Researcher: The target is an OsmC family protein from Actinomycetes: MGYAACFGTTLALLGQRGKLRADDAEIDSSVTLIPTDGGRFELGVDLRISLPSVTGEQAVGLVETAHQICPYSNATRGNIDVTLVVNGTRL

The starting antibody Fv, numbered sequentially along each chain, is: VH: EVKLVESGGGLVKPGGSLKLSCAASGFTFSKYLMSWVRQTPEKRLEWVATIGASGVFIYSLDSVKGRFTFFRDNARNTLYLQMSSLRSEDTAMYFCSRVGDYLSLDYWGQGTLVTVSS VL: DVLMTQTPLSLPVGLGDQASISCRSSQSLDFEPGLTLLEWYLQKPGQSPKLLIYKASDRFSGVPDRFSGSGSGTDFTLKISRVEAEDLGVYYCFQPLHYPYTFGGGTKLEIK

The two are predicted to dock like this:
């Protein structure tokens, strides 16, 4: 919920600055519990991003840059496995 | 501990070529954007390029486009910079750096020196 | 390109003094309200640069609290409350918001 919304806002702002239309992004997020040693769990997050107006390298660049700026991405980096898929391509 | 080690620098004549490497360890290399930054003899720092975690997205200075090729081998935890058509203004200490939170350059290698001289 | 102007170019100080370094950008570095993308790096003699401050004011892991960053928009300051010998070197500001990303020209902190 918060992650997808934050990420979408970040994409829209980056798109505006780079003159790419990203305000029409659609983001589907899911959370997975990953079993670890000792009977504990770690979290995994999948973000599936559709950027219908941005293609190719530019779409990958927007998503990867957003992943460096979005506060949720920064809160999870190094702790939670986050997988990004943009326009059907797993990053 | 995060560790980055550059290699491949040397003395080369104008128009020449050189391939730099950056060996990474201590983190999941394939999950991080990486950058090249260079420092001129006058001690100016200049960002050169950023390459996405998968190697698909690459953004670089206009002055090196067509002359420098940036790529990575995530299976070998290694970042590469292939330089060609080198000019005297490319003389610098070349650093690789990891891109962390908020696009910070949070860890740097020791650098490798490239000298372009007649 | 965003021009990053640092002042002074050289800052002689006595140990224990307060030091203040300015960085001015030719464009705003505010990504959104409350989120400004400006970083400070220290390069000690013979070493590579090291991250001190990101988001204009957040200290990177392991950076002593005598370092503080402030500012937003186009005007930024790095302060060192009590200079120690290990703080000597060249300080660079950096903006990672507008392509191409750019550094300031550096401020050398040195002993009087």
């Amino acid at each position: 919920m918060g992650y997808a919304a934050c990420f979408g806002t970040t994409l829209a702002l980056l798109g505006q600055r780079g003159k790419l239309r990203a305000d029409d992004a659609e983001i589907d997020s899911s959370v997975t519990l990953i079993p670890t040693d000792g009977g504990r769990f770690e979290l995994g997050v999948d973000l599936r991003i559709s950027l219908p107006s941005v293609t190719g390298e530019q779409a990958v660049g927007l998503v990867e840059t957003a992943h460096q700026i979005c506060p949720y991405s920064n809160a999870t980096r190094g702790n939670i496995d986050v997988t990004l898929v943009v326009n059907g391509t797993r990053l | 501990e995060v560790k980055l080690v550059e290699s491949g620098g040397g003395l080369v004549k104008p128009g020449g070529s050189l391939k730099l490497s950056c060996a990474a360890s201590g983190f999941t290399f394939s999950k991080y954007l990486m950058s090249w930054v260079r420092q001129t003899p006058e001690k100016r720092l200049e960002w050169v390029a950023t390459i996405g975690a998968s190697g698909v997205f690459i953004y670089s200075l206009d002055s090196v486009k067509g002359r420098f090729t940036f790529f990575r081998d995530n299976a070998r935890n290694t970042l590469y910079l292939q330089m060609s058509s080198l000019r005297s203004e490319d003389t610098a200490m070349y650093f690789c750096s990891r891109v962390g939170d908020y696009l910070s350059l949070d860890y740097w290698g020791q650098g490798t020196l490239v000298t372009v001289s007649s | 390109d965003v021009l990053m102007t640092q002042t002074p170019l050289s800052l002689p100080v006595g140990l224990g003094d307060q030091a203040s370094i300015s960085c001015r950008s030719s464009q705003s570095l505010d990504f959104e309200p409350g989120l400004t993308l400006l970083e400070w790096y220290l390069q000690k003699p013979g070493q590579s640069p090291k991250l001190l401050i990101y988001k204009a004011s957040d200290r990177f892991s392991g950076v002593p609290d005598r370092f503080s960053g402030s500012g937003s928009g186009t005007d930024f300051t790095l302060k060192i409350s009590r200079v120690e010998a290990e703080d000597l070197g060249v300080y660079y500001c950096f903006q990672p918001l507008h392509y191409p990303y750019t550094f300031g020209g550096g401020t050398k902190l040195e002993i009087k």

Modeller: All structures and binding effects here are computed predictions, not laboratory measurements.

Researcher: VH Tyr32 touches target Arg77, VL Phe31 nestles among target Thr10, Leu13, Leu14, Arg17 and Ile69, and VL Leu37 grazes Ile69. Would VH Tyr32 to Arg, VL Phe31 to Trp and VL Leu37 to Arg make a stronger or weaker candidate?

Modeller: Weaker, the prediction suggests. No reliable binding arrangement emerges, and the three effects cannot be separated.

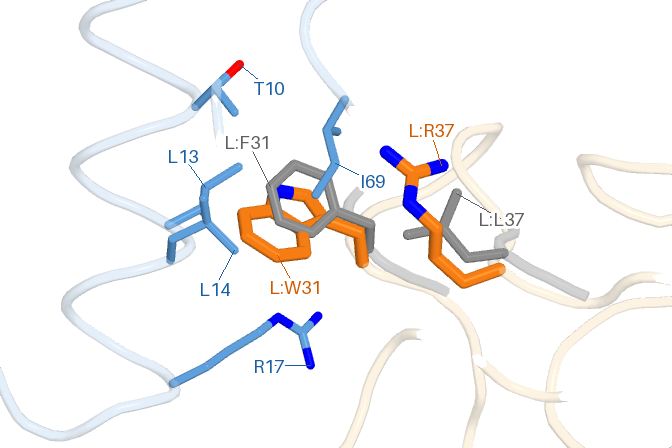
VL Phe31 to Trp and Leu37 to Arg, overlaid on the earlier pose near target Thr10, Leu13, Leu14, Arg17 and Ile69, with old side chains gray, new ones orange and target residues blue. Each close-up shows one of several predicted models, with close polar atoms joined by dashes; the discussion ignores those that don't recur across predictions.

Researcher: VH Asp101 touches target Asn74 and forms a salt bridge with target Arg77. Does VH Asp101 to Glu strengthen binding?

Modeller: No, predicted binding weakens, and the antibody's placement becomes uncertain. The charge is unchanged, so the extra length is probably responsible.

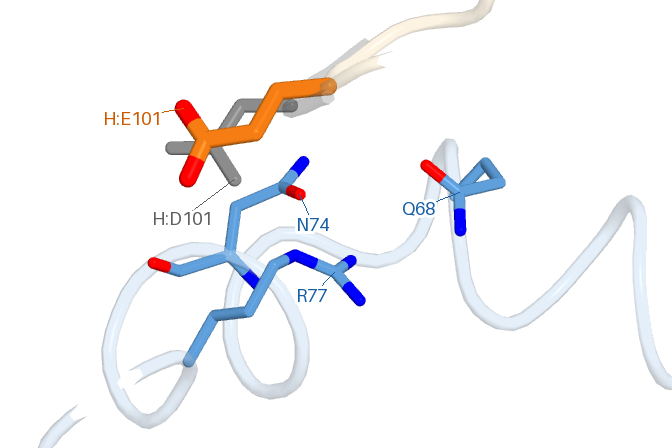
VH Asp101 to Glu, with target Gln68, Asn74 and Arg77.

Researcher: VH Tyr102 shares a backbone hydrogen bond with target Gln68 and lies against Ile69 and Asn74. VL Glu32 touches target Leu13, and VL Leu35 brushes target Ile69. With VH Tyr102 to Asn, VL Glu32 to Gln and VL Leu35 to Val, is binding tighter or looser?

Modeller: Looser than the incumbent, as modelled, with no dependable pose. Losing the aromatic ring may matter, but that mutation is not isolated.

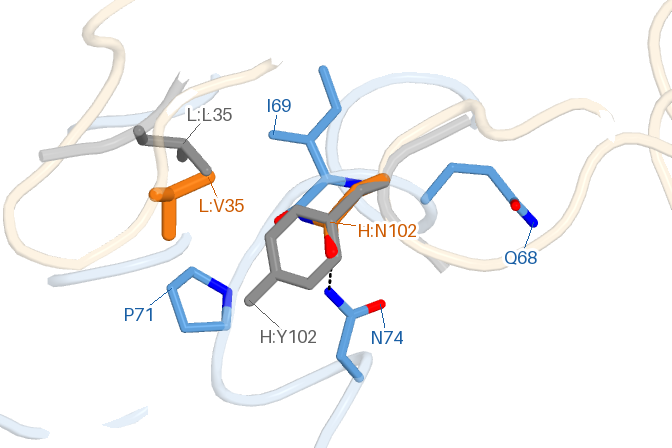
VH Tyr102 to Asn and VL Leu35 to Val, with target Gln68, Ile69, Pro71 and Asn74.

Researcher: VH Asp101 pairs with target Arg77, while VL Asp30 and Phe31 make backbone hydrogen bonds to target Arg17. Is combining VH Asp101 to Ala, VL Asp30 to Lys and VL Phe31 to Pro harmful or helpful?

Modeller: Harmful in the prediction, which leaves the complex unresolved. Removing two acids near arginines and an aromatic ring could all contribute.

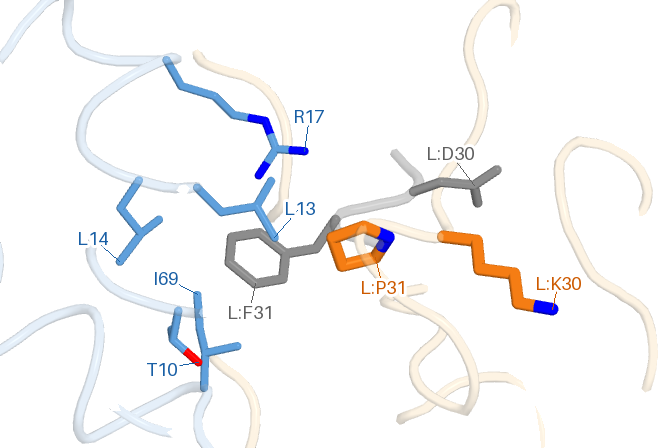
VL Phe31 to Pro and Asp30 to Lys, with target Thr10, Leu13, Leu14, Arg17 and Ile69.

Researcher: VH Tyr32 rests against target Arg77. Would VH Tyr32 to Arg alone make a stronger or weaker candidate?

Modeller: Stronger, by prediction, and it becomes the incumbent. The new arginine still touches target Arg77 despite their like charges, so the contacts do not explain the gain. The first design's loss now seems to involve its VL mutations.

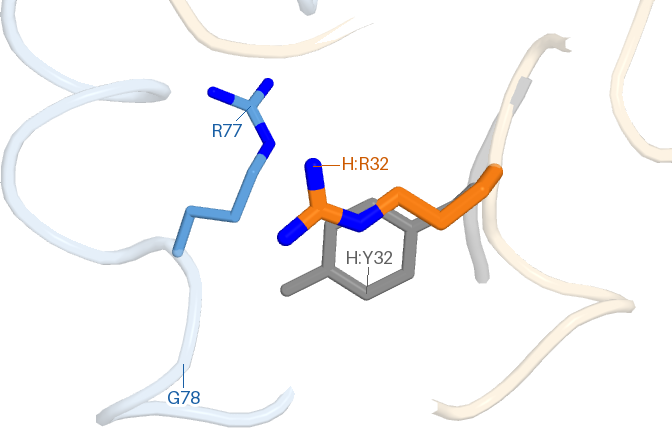
VH Tyr32 to Arg, with target Arg77 and Gly78.

Researcher: VH Gly100 only skims target Gln68. Does VH Gly100 to Asn strengthen binding?

Modeller: No, computed binding gets far weaker, without a trustworthy pose. The loop may need glycine's small size or backbone freedom.

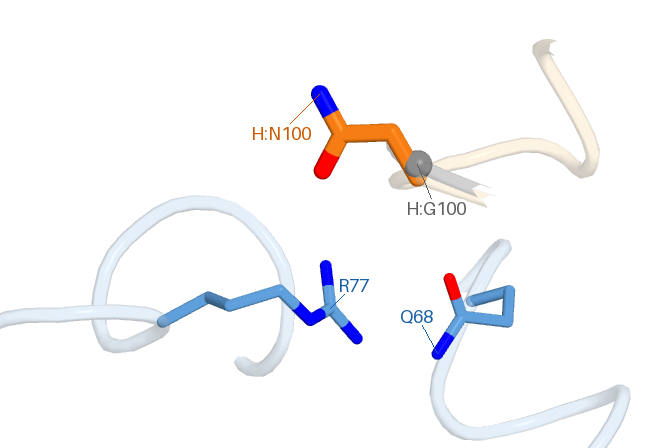
VH Gly100 to Asn, overlaid on the earlier pose, with target Gln68 and Arg77.

Researcher: VH Leu103 sits against target Thr65, Gln68 and Ile69. Does VH Leu103 to Ile bind more tightly or more loosely?

Modeller: Neither; it is expected to bind about as well, so leucine stays. Isoleucine keeps only the Ile69 contact, suggesting some tolerance in hydrophobic shape here.

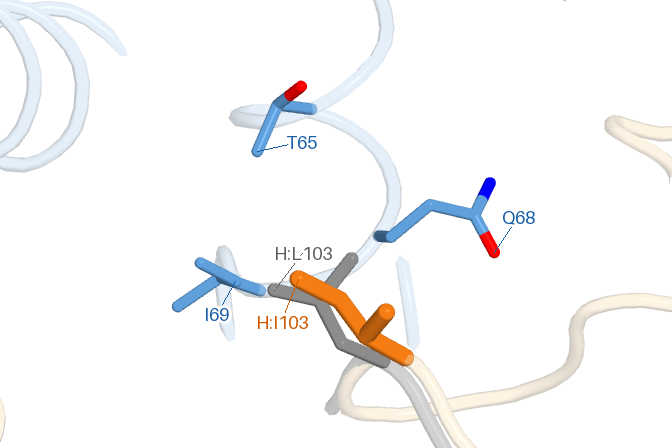
VH Leu103 to Ile, with target Thr65, Gln68 and Ile69.

Researcher: In CDR-H2, VH Val56 touches target Glu57 and Val60, while VH Ile58 has no consistent partner. Is VH Val56 to Ile with VH Ile58 to Arg harmful or helpful?

Modeller: Helpful, as modelled, and both are carried forward. VH Ile56 contacts target Val60, and VH Arg58 gains a backbone hydrogen bond to target Glu57. Either the added hydrophobic bulk or that bond could be responsible.

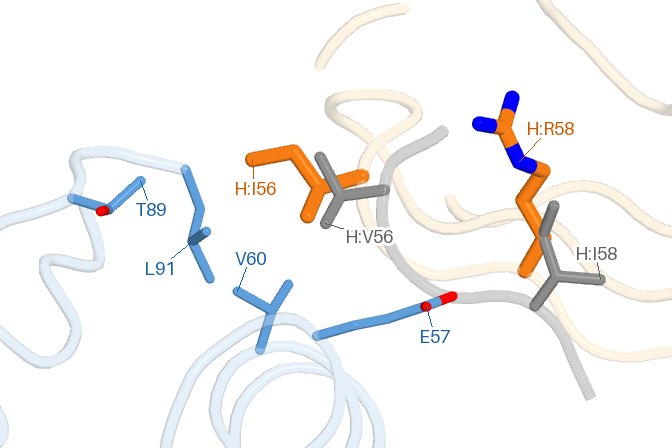
VH Val56 to Ile and Ile58 to Arg, with target Glu57, Val60, Thr89 and Leu91.

Researcher: VH Arg58 bonds to target Glu57, VH Leu103 meets the target helix around Gln68, and VL Phe31 covers the target patch around Leu14. Would VH Arg58 to Tyr, VH Leu103 to Thr and VL Phe31 to Met make a stronger or weaker candidate?

Modeller: Far weaker, the prediction suggests, and the antibody sits differently. VH Tyr58 and Thr103 merely graze target Gly18 and Ile69 respectively, while VL Met31 lands on target Pro71. Altering two hydrophobic contacts together may undermine the original arrangement.

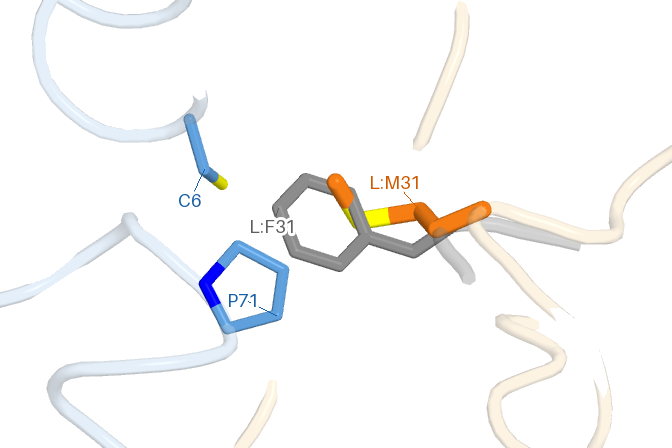
VL Phe31 to Met, with the old binder overlaid on the new pose, near target Cys6 and Pro71.

Researcher: In this incumbent, VH Asp101 contacts target Asn74 and Arg77. Does VH Asp101 to Glu strengthen binding here?

Modeller: No, predicted binding gets far weaker, and no placement is convincing. The salt bridge seems to depend on aspartate's shorter reach.

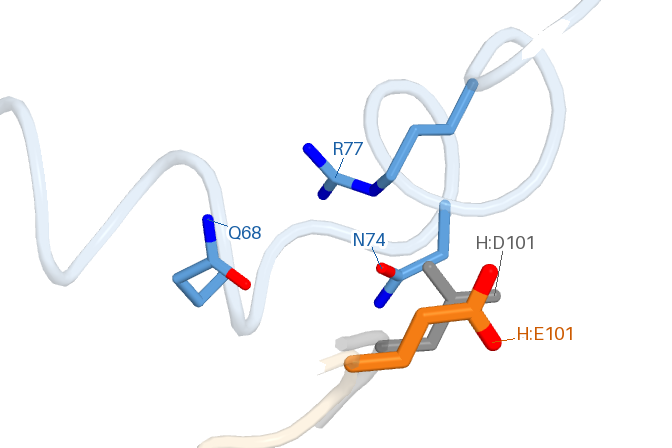
VH Asp101 to Glu, beside target Gln68, Asn74 and Arg77.

Researcher: VH Leu33 lies against target Glu64 and Gln68. Does VH Leu33 to Phe bind more tightly or more loosely?

Modeller: Much more loosely than the incumbent, by prediction, with no settled pose. A bulky ring probably fits poorly against this polar stretch of helix.

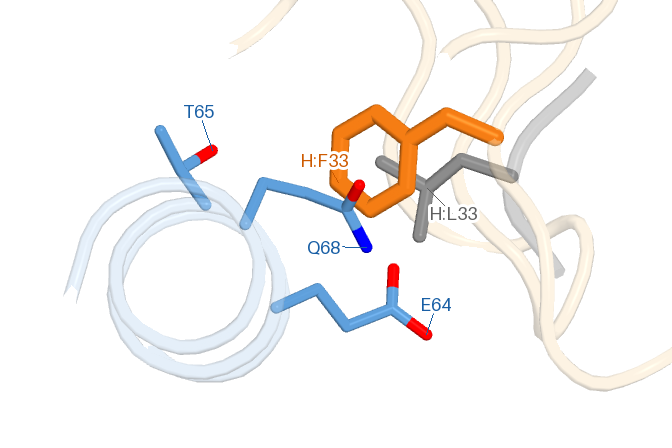
VH Leu33 to Phe, with target Glu64, Thr65 and Gln68.

Researcher: VH Arg58 bonds to target Glu57, VL Glu32 touches target Leu13, and VL Leu97 leans on target Arg17. Is combining VH Arg58 to Ile, VL Glu32 to Met and VL Leu97 to Glu harmful or helpful?

Modeller: Helpful in the prediction, making this the incumbent. VL Glu97 forms a salt bridge with target Arg17, and VL Met32 gives target Leu13 a nonpolar partner. VL Leu35 gains contact with target Ile69 and Pro71, while the restored VH Ile58 loses the hydrogen bond and VH Arg32 stops pressing on target Arg77. Better-matched VL chemistry is a plausible cause, though no single mutation can be credited.

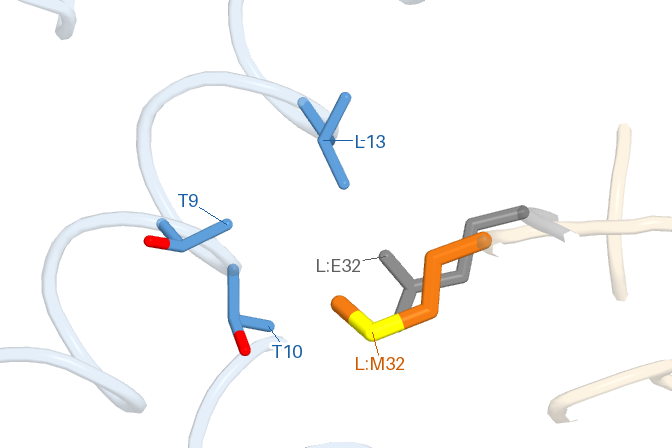
VL Glu32 to Met, with target Thr9, Thr10 and Leu13.

Researcher: VH Phe57 lies over target Glu57 and Gly61. Would VH Phe57 to His make a stronger or weaker candidate?

Modeller: Neither; it is predicted to be equivalent, so phenylalanine stays. Histidine keeps both contacts, suggesting that either flat ring can cover this surface.

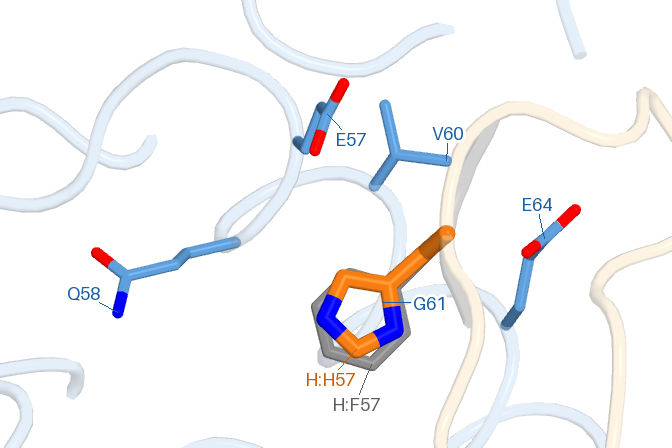
VH Phe57 to His, with target Glu57, Gln58, Val60, Gly61 and Glu64.

Researcher: VH Asp101 pairs with target Arg77, VL Phe31 spans target Thr10 and its neighbours, and VL His98 makes no lasting contact. Does combining VH Asp101 to Glu, VL Phe31 to Leu and VL His98 to Tyr strengthen binding?

Modeller: No, modelled binding weakens. VL Tyr98 reaches target Arg17, but the Arg77 salt bridge and Thr10 contact disappear. So do VH Lys31's salt bridge to target Asp81 and the contacts of VH Val99 and Gly100 with target Gln68. These losses probably outweigh the gain.

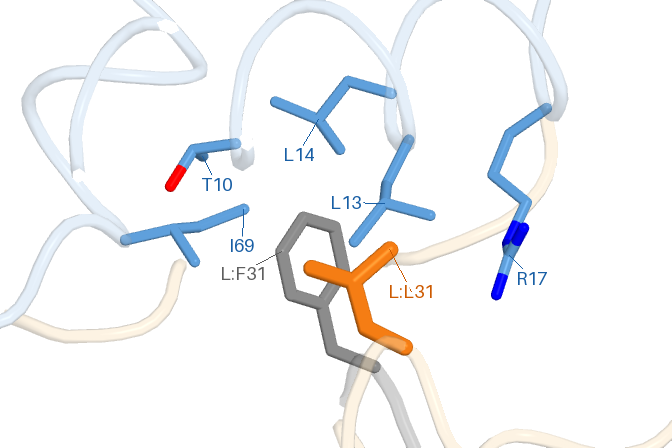
VL Phe31 to Leu, with target Thr10, Leu13, Leu14, Arg17 and Ile69.

Researcher: The incumbent retains VH Asp101 against target Asn74 and Arg77. With only VH Asp101 to Glu, is binding tighter or looser?

Modeller: Looser, as computed. Glutamate still touches Asn74 but loses the salt bridge. VH Val99 and Gly100 release target Gln68, and VL Leu35 leaves target Pro71, suggesting that the longer acid disturbs the seating of CDR-H3.

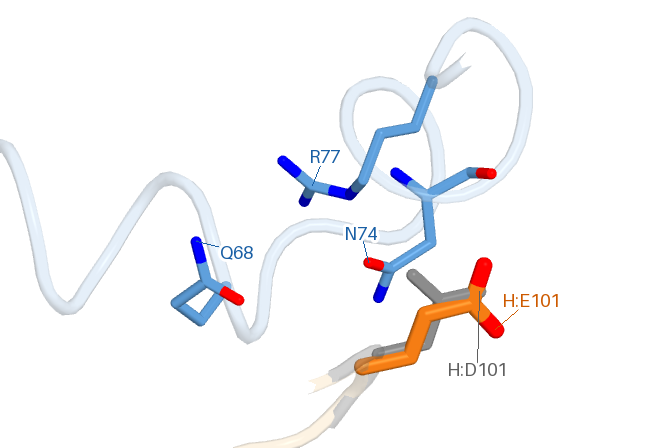
VH Asp101 to Glu, near target Gln68, Asn74 and Arg77.

Researcher: VL Phe31 contacts target Thr10, Leu13, Leu14, Arg17 and Ile69. Is VL Phe31 to Leu alone harmful or helpful?

Modeller: Harmful, by prediction. Leucine misses Thr10 and loses the backbone hydrogen bond to Arg17. VH Ile56, VH Gly100 and VL Leu35 also lose contacts with target Glu57, Gln68 and Ile69 respectively. Hydrophobicity alone seems insufficient without the ring's shape and reach.

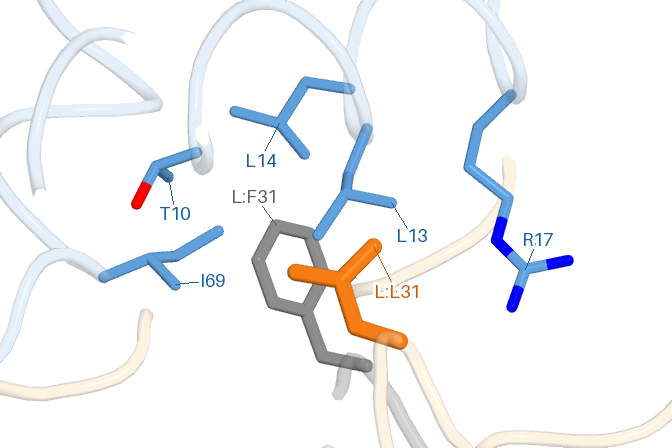
VL Phe31 to Leu, beside target Thr10, Leu13, Leu14, Arg17 and Ile69.

Researcher: VH Leu33 now rests on target Glu64. Would VH Leu33 to Asn make a stronger or weaker candidate?

Modeller: Stronger, the prediction suggests, and it becomes the incumbent. VH Asn33 hydrogen-bonds to the backbone of target Glu64, and VH Ser54 gains hydrogen bonds to the same residue. VH Gly100 loses its bond to target Gln68, and VL Leu35 loses target Ile69 and Pro71. A compact polar amide apparently suits this spot better than leucine or phenylalanine.

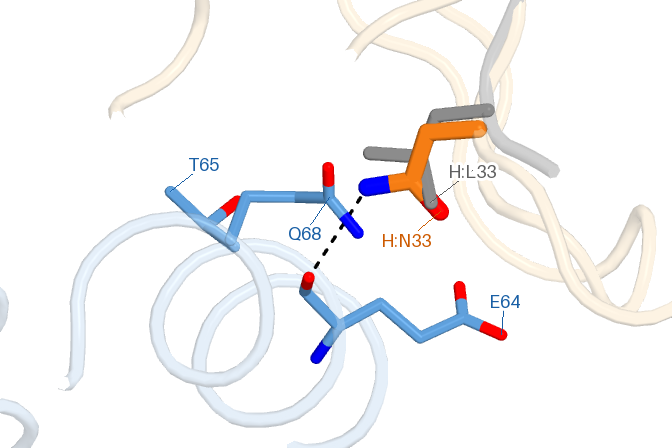
VH Leu33 to Asn, with target Glu64, Thr65 and Gln68.

Researcher: VH Asn33 bonds to target Glu64, while VH Tyr102 and Leu103 together cover target Thr65, Gln68, Ile69 and Asn74. Does combining VH Asn33 to Gly, Tyr102 to Thr and Leu103 to Arg strengthen binding?

Modeller: No, predicted binding gets far weaker. VH Gly33 loses the Glu64 bond and just brushes target Gln68. VH Thr102 keeps the backbone bond to Gln68 but none of the ring's packing. VH Arg103 retains leucine's partners, and VH Arg32 touches target Arg77 again. Lost contacts and a charge beside target Ile69 may all contribute.

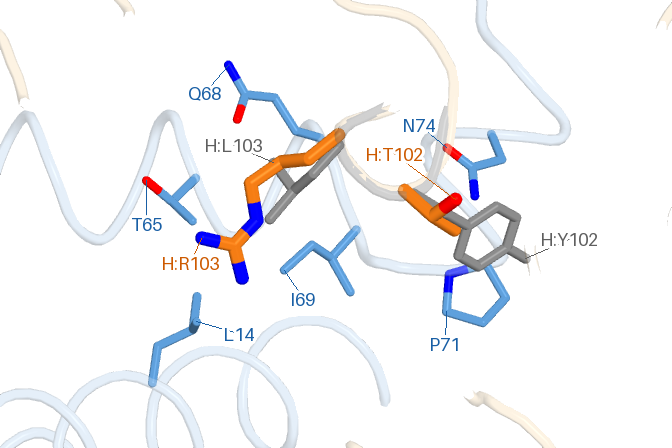
VH Leu103 to Arg and Tyr102 to Thr, with target Leu14, Thr65, Gln68, Ile69, Pro71 and Asn74.

Researcher: Which design is best overall?

Modeller: The one carrying VH Tyr32 to Arg, Leu33 to Asn and Val56 to Ile, plus VL Glu32 to Met and Leu97 to Glu. It is predicted to bind far better than the start, with a confidently modelled interface.

Its sequence is: VH: EVKLVESGGGLVKPGGSLKLSCAASGFTFSKRNMSWVRQTPEKRLEWVATIGASGIFIYSLDSVKGRFTFFRDNARNTLYLQMSSLRSEDTAMYFCSRVGDYLSLDYWGQGTLVTVSS VL: DVLMTQTPLSLPVGLGDQASISCRSSQSLDFMPGLTLLEWYLQKPGQSPKLLIYKASDRFSGVPDRFSGSGSGTDFTLKISRVEAEDLGVYYCFQPEHYPYTFGGGTKLEIK

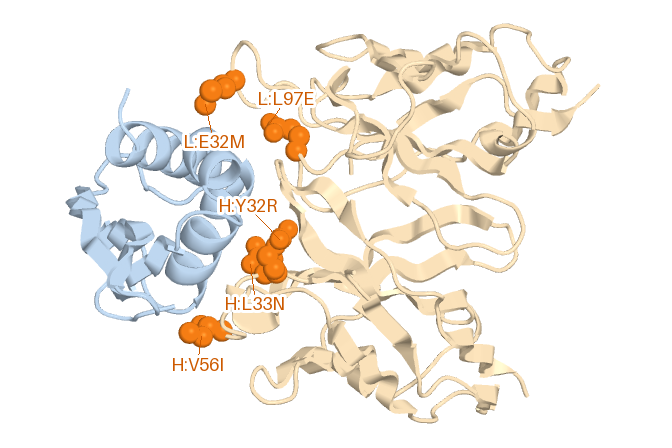
The final complex, with the target pale blue, the binder pale orange and side chains differing from the start as orange spheres.

Researcher: What does this target want from a binder?

Modeller: The predictions favor an acid for each of two target arginines: the short VH Asp101 for Arg77, and VL Glu97 for Arg17. They favor VL Phe31 on the target patch around Leu14, VL Met32 beside target Leu13, and VH Ile56 on target Val60, although Glu97, Met32 and Ile56 are supported only in combinations.

Along the target helix bearing Glu64, Gln68 and Ile69, they favor a small hydrogen-bonding side chain at VH 33, a flat ring at VH 57, leucine or isoleucine at VH 103, and probably tyrosine at VH 102. VH Lys31 pairs with target Asp81, and arginine is preferred at VH 32 for unclear reasons.

They disfavor lengthening VH Asp101, putting asparagine at VH 100 or phenylalanine at VH 33, and trading the VL Phe31 ring for an aliphatic side chain.